Fitting an antibody to a helical patch of ribosomal protein uL22c

The site on large ribosomal subunit protein uL22c poses a mixed chemical problem: exposed methionine, leucine and isoleucine side chains need burying, while the glutamates and arginines around them need water or polar partners. All the structures and outcomes here are computed, and none has been measured.

Target: MWLKKKKREVRALGRHISLSADKARRVINQIRGRSYEETLMILELMPYRACYPILKLVYSAAANASSNMGSDEANLLISKAEVNEGTSVKKFKPRARGRSYAIKRTTCHIIIVVKDTSLDEYEEIDFFKKPR

Starting antibody Fv: VH: QVQLTESGPGLVAPSQSLSITCTVSGFSLTDQFIHWVRQPPGKGLEWLVVISERGYKLYNSALKSRLSISKDNSKSQVFLKMNSLQTDDTAMYYCARGRTLDYWGQGTTLTVSS VL: DIELTQSPATLSVTPGDSVSLSCRASQSVDDDLHWYQQKSHESPRLLIKYATTLESGIPSRFSGSGSGTDFTLSINSVETEDFGMYFCQQSDILNWTFGGGTKLEIK

In silico complex, binder last:
């Protein structure tokens, strides 16, 4: 009898977040692998502007875990957290007689995956069902 | 008029447990983080633990196995328990509030000695 | 853990002098660095939060600067009540850590 771990994960994706990838990574690296409770503590202790988009994603992932899997927040952990650089948007401020120097708005994309650790169940794998 | 006041046993024998209380006034524990920080005599400060408005907790990872924090919002009290005390746990113990530790109690001294 | 190295360990000055106290982090803590004063037999007192923001009720002769790894607390025209210990503290990466302190003493 072979056992295989049931997958109990939910993800949330944030696209085009107005936060540099470097700032996002500093936060994300501290929450990866932590419980949902510890993650909320970290995000609430940090400066509001840097963490609010990430906090929203964590809330969304947890809400989906509750809705889709009936998960209890106490059993959730951040199983994956990834940041990708987004497109930098250039904006120009007016000057006398034309355009104007460039300013950059940086963006990133953030993936948060939560896992319910209380649902670490195993399924039996029946090797005898394979066709010959 | 924000105040934090620590109270504790003062003297405890090695291997025993510490229980100390932070009593707050001028604000609600449902609105603020509370930390415990200690300072051995003549030495610097060491952060121990924080408890959130909602009761979530983060511990200094080096001490996590010996520390427990809880609170009673209705009594305006935060409780710190530390097990397996040794002489190097001798220190002044402070509670402090907020994201930036903007208010501190006066501290309570713990001496761990036979 | 992030190590915060404060220098000098002791700074001897005359009231009226202007001084700068240094705090260096072993890796970047962005602007999540705070400064505290601790006088003899007293609890710490928050002076500067987030590297540069003066806490309410703190005299304007105190100021903070820096970001990343190098931070400075400045006192313009030291007064007699300013003598004591000064600590930096970072809140960027757990565990939260404090520097070893700089003693500001009368010359």
């Amino acid at each position: 009898m072979w056992l295989k771990k049931k997958k109990r994960e939910v993800r949330a994706l944030g696209r085009h977040i107005s936060l540099s990838a470097d700032k996002a990574r500093r936060v994300i690296n501290q929450i990866r692998g932590r419980s949902y409770e510890e993650t909320l503590m970290i995000l609430e202790l940090m400066p509001y502007r840097a963490c609010y988009p990430i906090l929203k994603l964590v809330y969304s992932a947890a809400a989906n875990a509750s809705s889709n899997m009936g998960s209890d927040e106490a059993n959730l952990l951040i199983s994956k957290a990834e940041v990708n650089e987004g497109t930098s948007v250039k904006k120009f401020k007016p000057r006398a007689r034309g355009r104007s120097y460039a300013i950059k708005r940086t963006t990133c994309h953030i993936i948060i995956v939560v896992k319910d650790t209380s649902l670490d169940e195993y399924e039996e794998i029946d090797f005898f069902k394979k066709p010959r | 008029q924000v105040q934090l006041t620590e109270s504790g046993p003062g003297l405890v024998a090695p291997s025993q447990s510490l229980s100390i209380t932070c009593t707050v006034s001028g604000f609600s524990l449902t609105d603020q983080f509370i930390h415990w920080v200690r300072q051995p005599p003549g030495k610097g400060l060491e952060w121990l633990v924080v408890i959130s408005e909602r009761g979530y907790k983060l511990y200094n990872s080096a001490l996590k196995s010996r520390l427990s924090i809880s609170k009673d919002n209705s009594k305006s009290q935060v409780f710190l328990k530390m097990n397996s005390l040794q002489t190097d746990d001798t220190a002044m113990y402070y509670c402090a509030r907020g994201r930036t530790l903007d208010y501190w109690g006066q501290g309570t001294t713990l001496t761990v000695s036979s | 853990d992030i190590e915060l190295t404060q220098s000098p360990a002791t700074l001897s000055v005359t009231p009226g002098d202007s001084v700068s106290l240094s705090c260096r982090a072993s890796q970047s803590v962005d602007d999540d660095l705070h400064w505290y004063q601790q006088k003899s037999h007293e609890s710490p007192r928050l002076l500067i939060k987030y590297a540069t923001t003066l806490e309410s009720g703190i005299p304007s002769r105190f100021s903070g600067s820096g970001s990343g790894t190098d931070f400075t607390l400045s006192i313009n025209s030291v007064e007699t009540e300013d003598f004591g210990m000064y600590f930096c503290q970072q809140s960027d990466i757990l565990n939260w850590t404090f520097g070893g302190g700089t003693k500001l003493e009368i010359k």

Numbering is sequential along each chain, and residues without a chain label are the target's. Initially the heavy chain covers Met41 and Leu45 and the neighbouring Glu37, Glu38 and Glu44, while the light chain mainly meets Arg26, Gln30 and Pro47.

The first variant changes heavy-chain tyrosine 56 to valine and arginine 99 to asparagine, and predicted binding is far weaker. In CDR-H2 the tyrosine lay against Glu37, Leu40 and Met41; in CDR-H3 the arginine touched Leu45 and hydrogen-bonded to the Glu44 backbone. Both replacements may be too short, but no reliable pose emerges to show this.

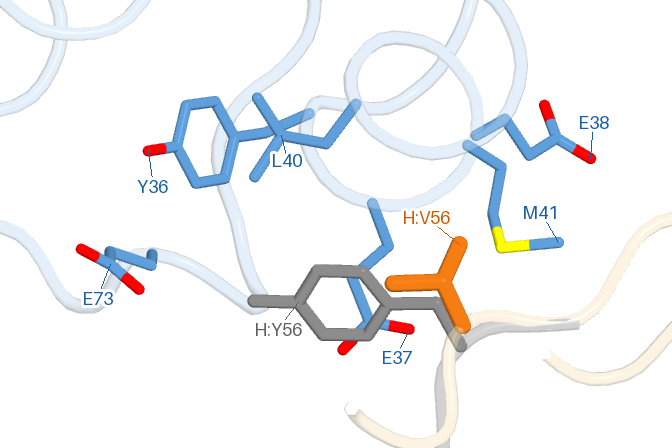
Heavy-chain tyrosine 56 to valine, overlaid on the parent pose near Glu37, Leu40 and Met41, with the old side chain gray, the new orange and the target blue. These views use one predicted model apiece and draw its polar contacts as dashes; the discussion ignores those that don't recur across predictions.

Changing heavy-chain tyrosine 56 to arginine and light-chain aspartate 32 to asparagine strengthens the modelled interaction. The arginine still covers Leu40 and Met41 and adds a salt bridge to Glu44, plausibly suiting a greasy patch with an acidic edge. The CDR-L1 asparagine trades Pro47 packing for a hydrogen bond to Tyr48. Either could be responsible, and both enter the parent sequence.

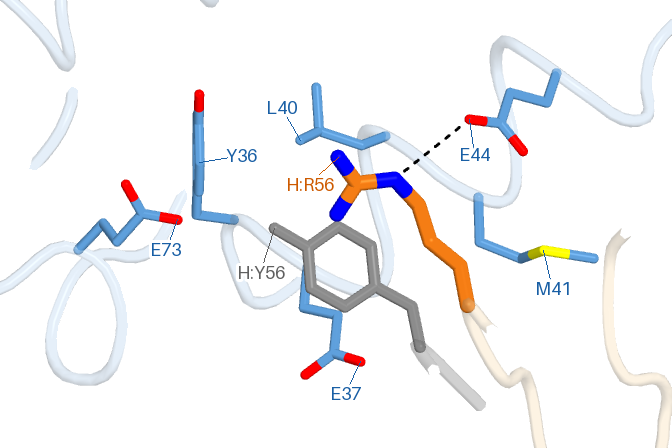
Heavy-chain tyrosine 56 to arginine, with Leu40, Met41 and Glu44.

With heavy-chain serine 52 to isoleucine and light-chain valine 29 to glutamate, predicted affinity falls sharply. The serine sat against Met41, where a branched residue may not fit, and the valine only grazed Arg26. The variant cannot be placed confidently, so the cause stays open.

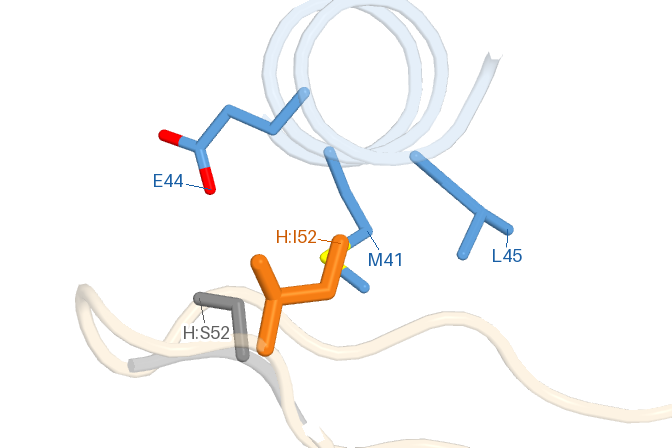
Heavy-chain serine 52 to isoleucine, overlaid on the parent pose near Met41.

Heavy-chain arginine 56 to valine, together with light-chain tryptophan 96 to glycine, is predicted to be strongly deleterious. Valine cannot make the Glu44 salt bridge, and glycine removes the CDR-L3 ring that touched Leu45. Again there is no dependable pose, and both variants with this valine have now fared badly.

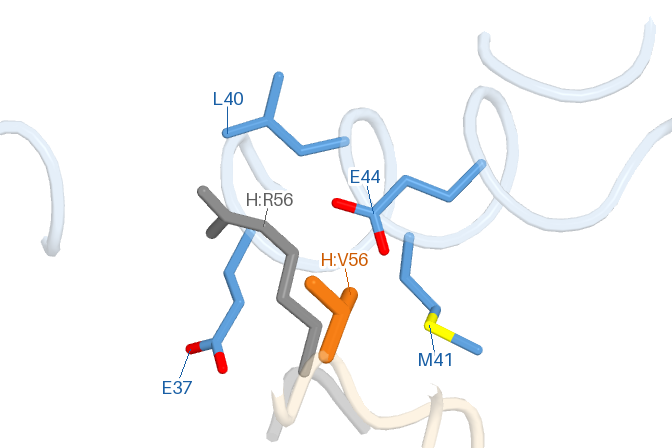
Heavy-chain arginine 56 to valine, overlaid on the parent pose near Leu40, Met41 and Glu44.

Swapping heavy-chain arginine 99 to lysine and light-chain aspartate 30 to serine is predicted to be neutral. Lysine keeps the Leu45 packing and the hydrogen bond to the Glu44 backbone, though not the one to the Leu45 backbone. Serine gives up a salt bridge with Arg26 and touches Tyr48 instead. The parent sequence stays.

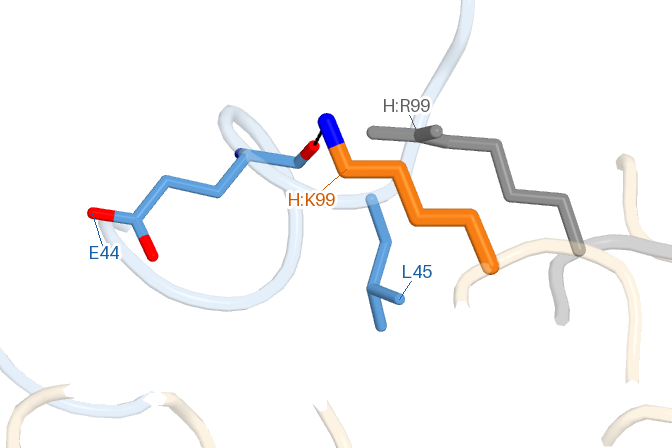
Heavy-chain arginine 99 to lysine, with Glu44 and Leu45.

Pairing heavy-chain arginine 99 to lysine with light-chain isoleucine 93 to threonine leaves predicted binding about the same. Lysine again reaches the Glu44 backbone, now without packing on Leu45, and threonine rests on Gln30 as isoleucine did. A long hydrogen-bond donor seems sufficient at heavy-chain position 99.

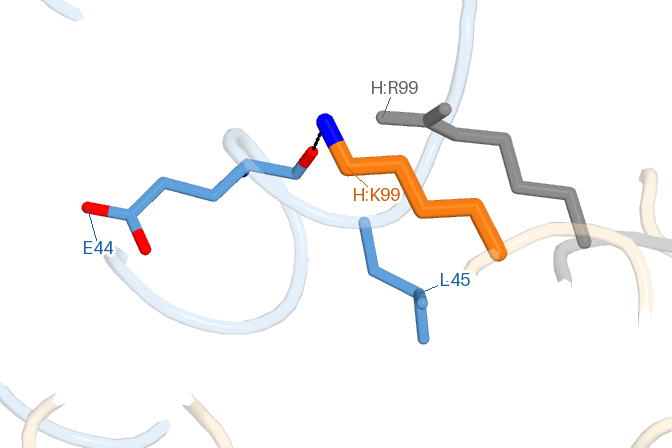
Heavy-chain arginine 99 to lysine, beside Glu44 and Leu45.

The variant with heavy-chain valine 50 to tyrosine and arginine 56 to lysine is far inferior by the score. The valine touched Met41, where a ring could cause crowding, and lysine lacks arginine's broad guanidinium group. With no trustworthy pose, both explanations are conjecture.

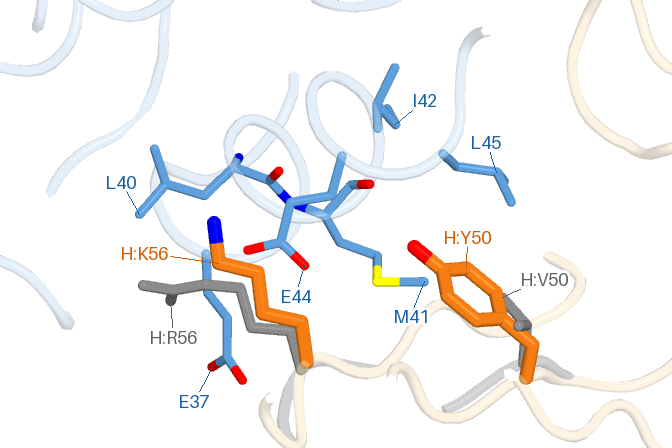
Heavy-chain valine 50 to tyrosine and arginine 56 to lysine, overlaid on the parent pose near Met41 and Glu44.

When heavy-chain arginine 54 goes to isoleucine and arginine 56 to lysine, the modelled interaction gets much weaker. The lysine still covers Leu40 and Met41 but makes no salt bridge to Glu44. The isoleucine loses the marginal contact its predecessor had with that glutamate. Positive charge alone seems not to replace the pair of arginines.

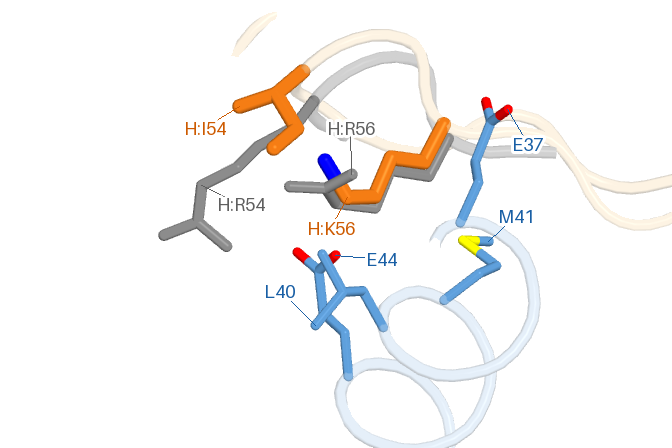
Heavy-chain arginine 54 to isoleucine and arginine 56 to lysine, with Leu40, Met41 and Glu44.

Heavy-chain histidine 35 to tryptophan and light-chain leucine 94 to tyrosine together make predicted affinity rise. The CDR-H1 histidine had no consistent contact, whereas tryptophan reaches Leu45. The tyrosine keeps leucine's Ile42 packing and backbone hydrogen bond to Gln30, and also lies against Arg34. Heavy-chain Arg56 gains a salt bridge to Glu73. The larger rings probably fill unused space, and both are carried forward.

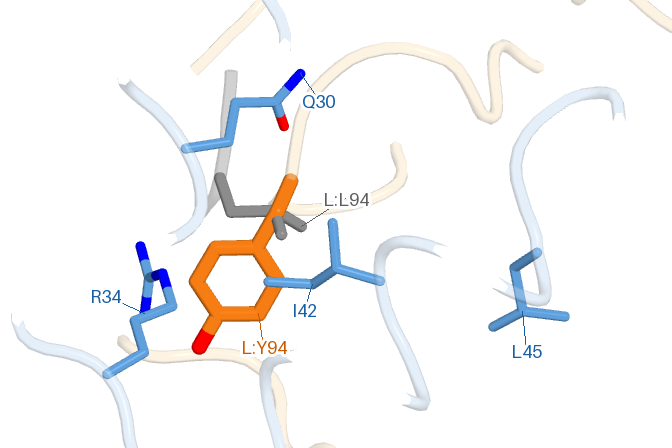
Light-chain leucine 94 to tyrosine, with Gln30, Arg34 and Ile42.

Shortening heavy-chain phenylalanine 33 to valine and isoleucine 51 to valine gives much weaker predicted binding. The phenylalanine covered Met41 and Leu45, but its replacement only brushes Leu45, and heavy-chain Trp35 loses its contact there too. Heavy-chain position 51 grazes Met41 either way, making the missing ring the likelier cause.

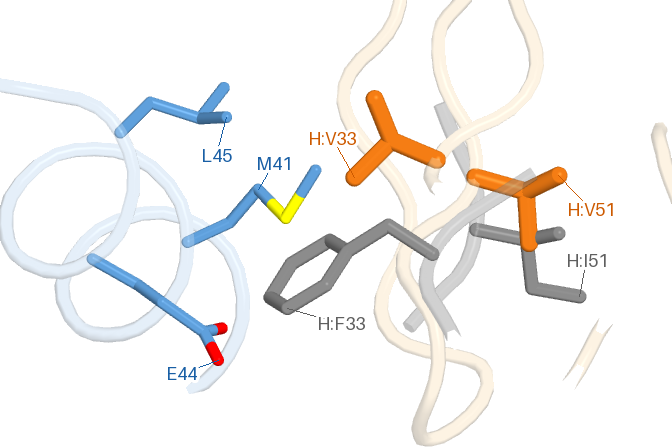
Heavy-chain phenylalanine 33 to valine and isoleucine 51 to valine, with Met41 and Leu45.

Light-chain aspartate 30 to tyrosine with aspartate 92 to glutamate leaves predicted affinity essentially unchanged. Tyrosine exchanges a Lys23 salt bridge for packing on Arg26. Glutamate keeps the Arg26 salt bridge and hydrogen-bonds to Tyr48, but loses a backbone hydrogen bond to Gln30. These trades appear to cancel, and neither swap is kept.

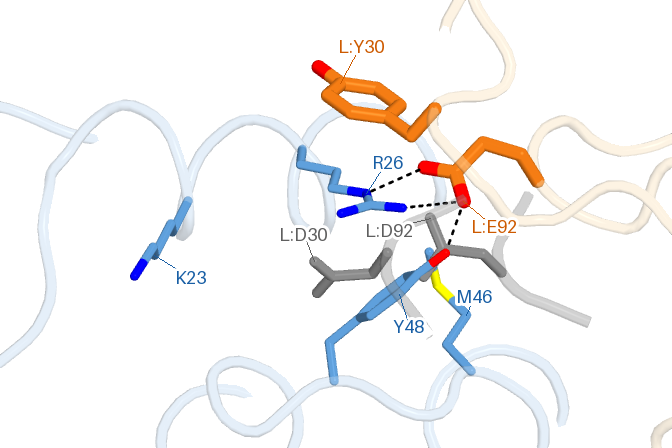
Light-chain aspartate 30 to tyrosine and aspartate 92 to glutamate, with Lys23, Arg26 and Tyr48.

Heavy-chain isoleucine 51 to valine, combined with light-chain asparagine 32 to threonine, is predicted to be neutral. The valine still skims Met41, and threonine loses the asparagine's Pro47 contact at little apparent cost. Tolerance of this valine points further to heavy-chain Phe33 as the source of the earlier loss.

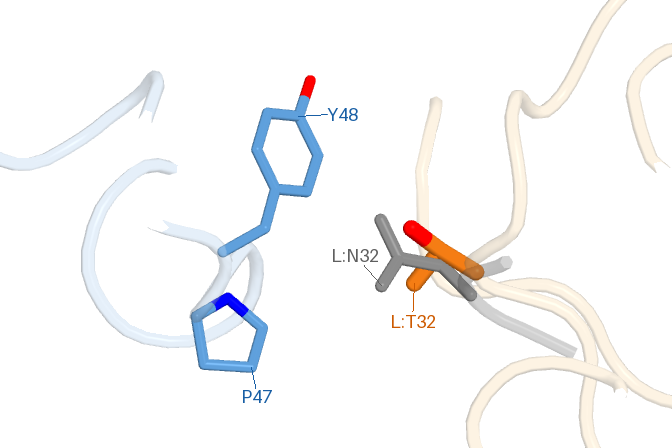
Light-chain asparagine 32 to threonine, near Pro47 and Tyr48.

For light-chain aspartate 92 to glutamate with tyrosine 94 to threonine, predicted binding is weaker. Threonine hydrogen-bonds to Arg34 but loses the ring's packing on Arg34 and Ile42, along with the backbone bond to Gln30. The glutamate now only grazes Arg26 and Tyr48. Since it was tolerated before, removing the tyrosine is the more probable fault.

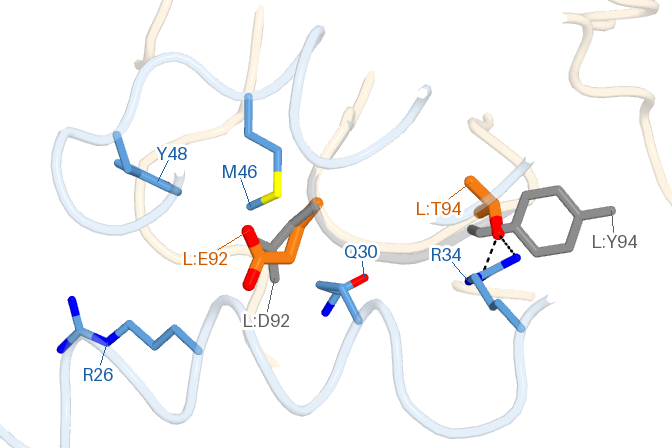
Light-chain aspartate 92 to glutamate and tyrosine 94 to threonine, with the parent overlaid on the new pose near Arg26, Gln30 and Arg34.

Light-chain aspartate 92 to glutamate with tryptophan 96 to threonine is predicted to be beneficial. Glutamate forgoes the Arg26 salt bridge, packs against Arg26 and Tyr48, and hydrogen-bonds to Tyr48. Threonine abandons the tryptophan's contacts with Ile42 and Leu45, but light-chain Tyr94 now reaches Leu45 and shifts its backbone hydrogen bond from Gln30 to Arg34. The smaller residue may give that tyrosine room, though neither swap is tested alone. Both are kept.

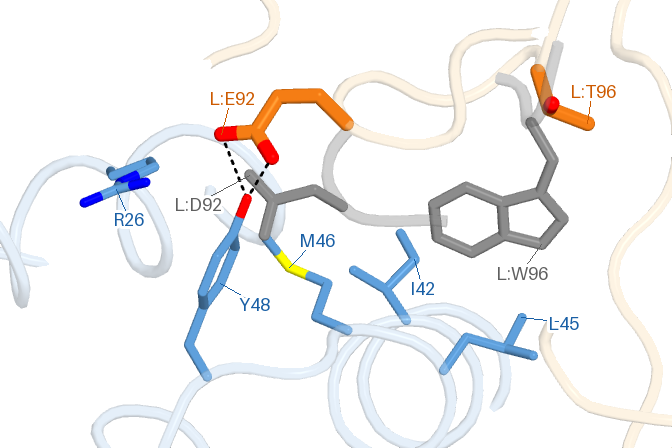
Light-chain aspartate 92 to glutamate and tryptophan 96 to threonine, with Arg26, Ile42, Leu45 and Tyr48.

This variant is the best overall, with a confidently modelled interface and far stronger predicted binding than the start. It carries heavy-chain Trp35 and Arg56 and light-chain Asn32, Glu92, Tyr94 and Thr96.

Final design: VH: QVQLTESGPGLVAPSQSLSITCTVSGFSLTDQFIWWVRQPPGKGLEWLVVISERGRKLYNSALKSRLSISKDNSKSQVFLKMNSLQTDDTAMYYCARGRTLDYWGQGTTLTVSS VL: DIELTQSPATLSVTPGDSVSLSCRASQSVDDNLHWYQQKSHESPRLLIKYATTLESGIPSRFSGSGSGTDFTLSINSVETEDFGMYFCQQSEIYNTTFGGGTKLEIK

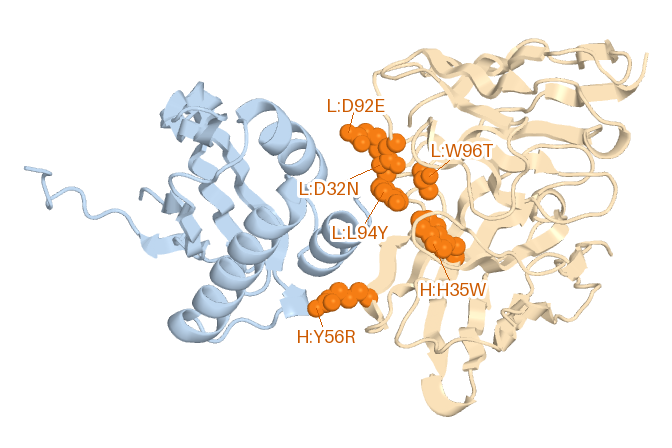
The final complex, with the target pale blue, the antibody pale orange and changed side chains as orange spheres.

The predictions favor aromatic cover for Met41 and Leu45, supplied by heavy-chain Phe33 and Trp35 and light-chain Tyr94, with a small residue such as threonine at light-chain position 96. Along the acidic edge they favor arginine at heavy-chain position 56, spanning Leu40 and Met41 to reach Glu44, and arginine or lysine at heavy-chain position 99 for the Glu44 backbone. An acidic residue at light-chain position 92 suits Arg26 and Tyr48, while light-chain positions 30, 32 and 93 look permissive. Although the swaps come in pairs, the pattern argues against shrinking heavy-chain Phe33 or light-chain Tyr94, putting valine or lysine at heavy-chain position 56, or adding bulk at heavy-chain positions 50 and 52 beside Met41.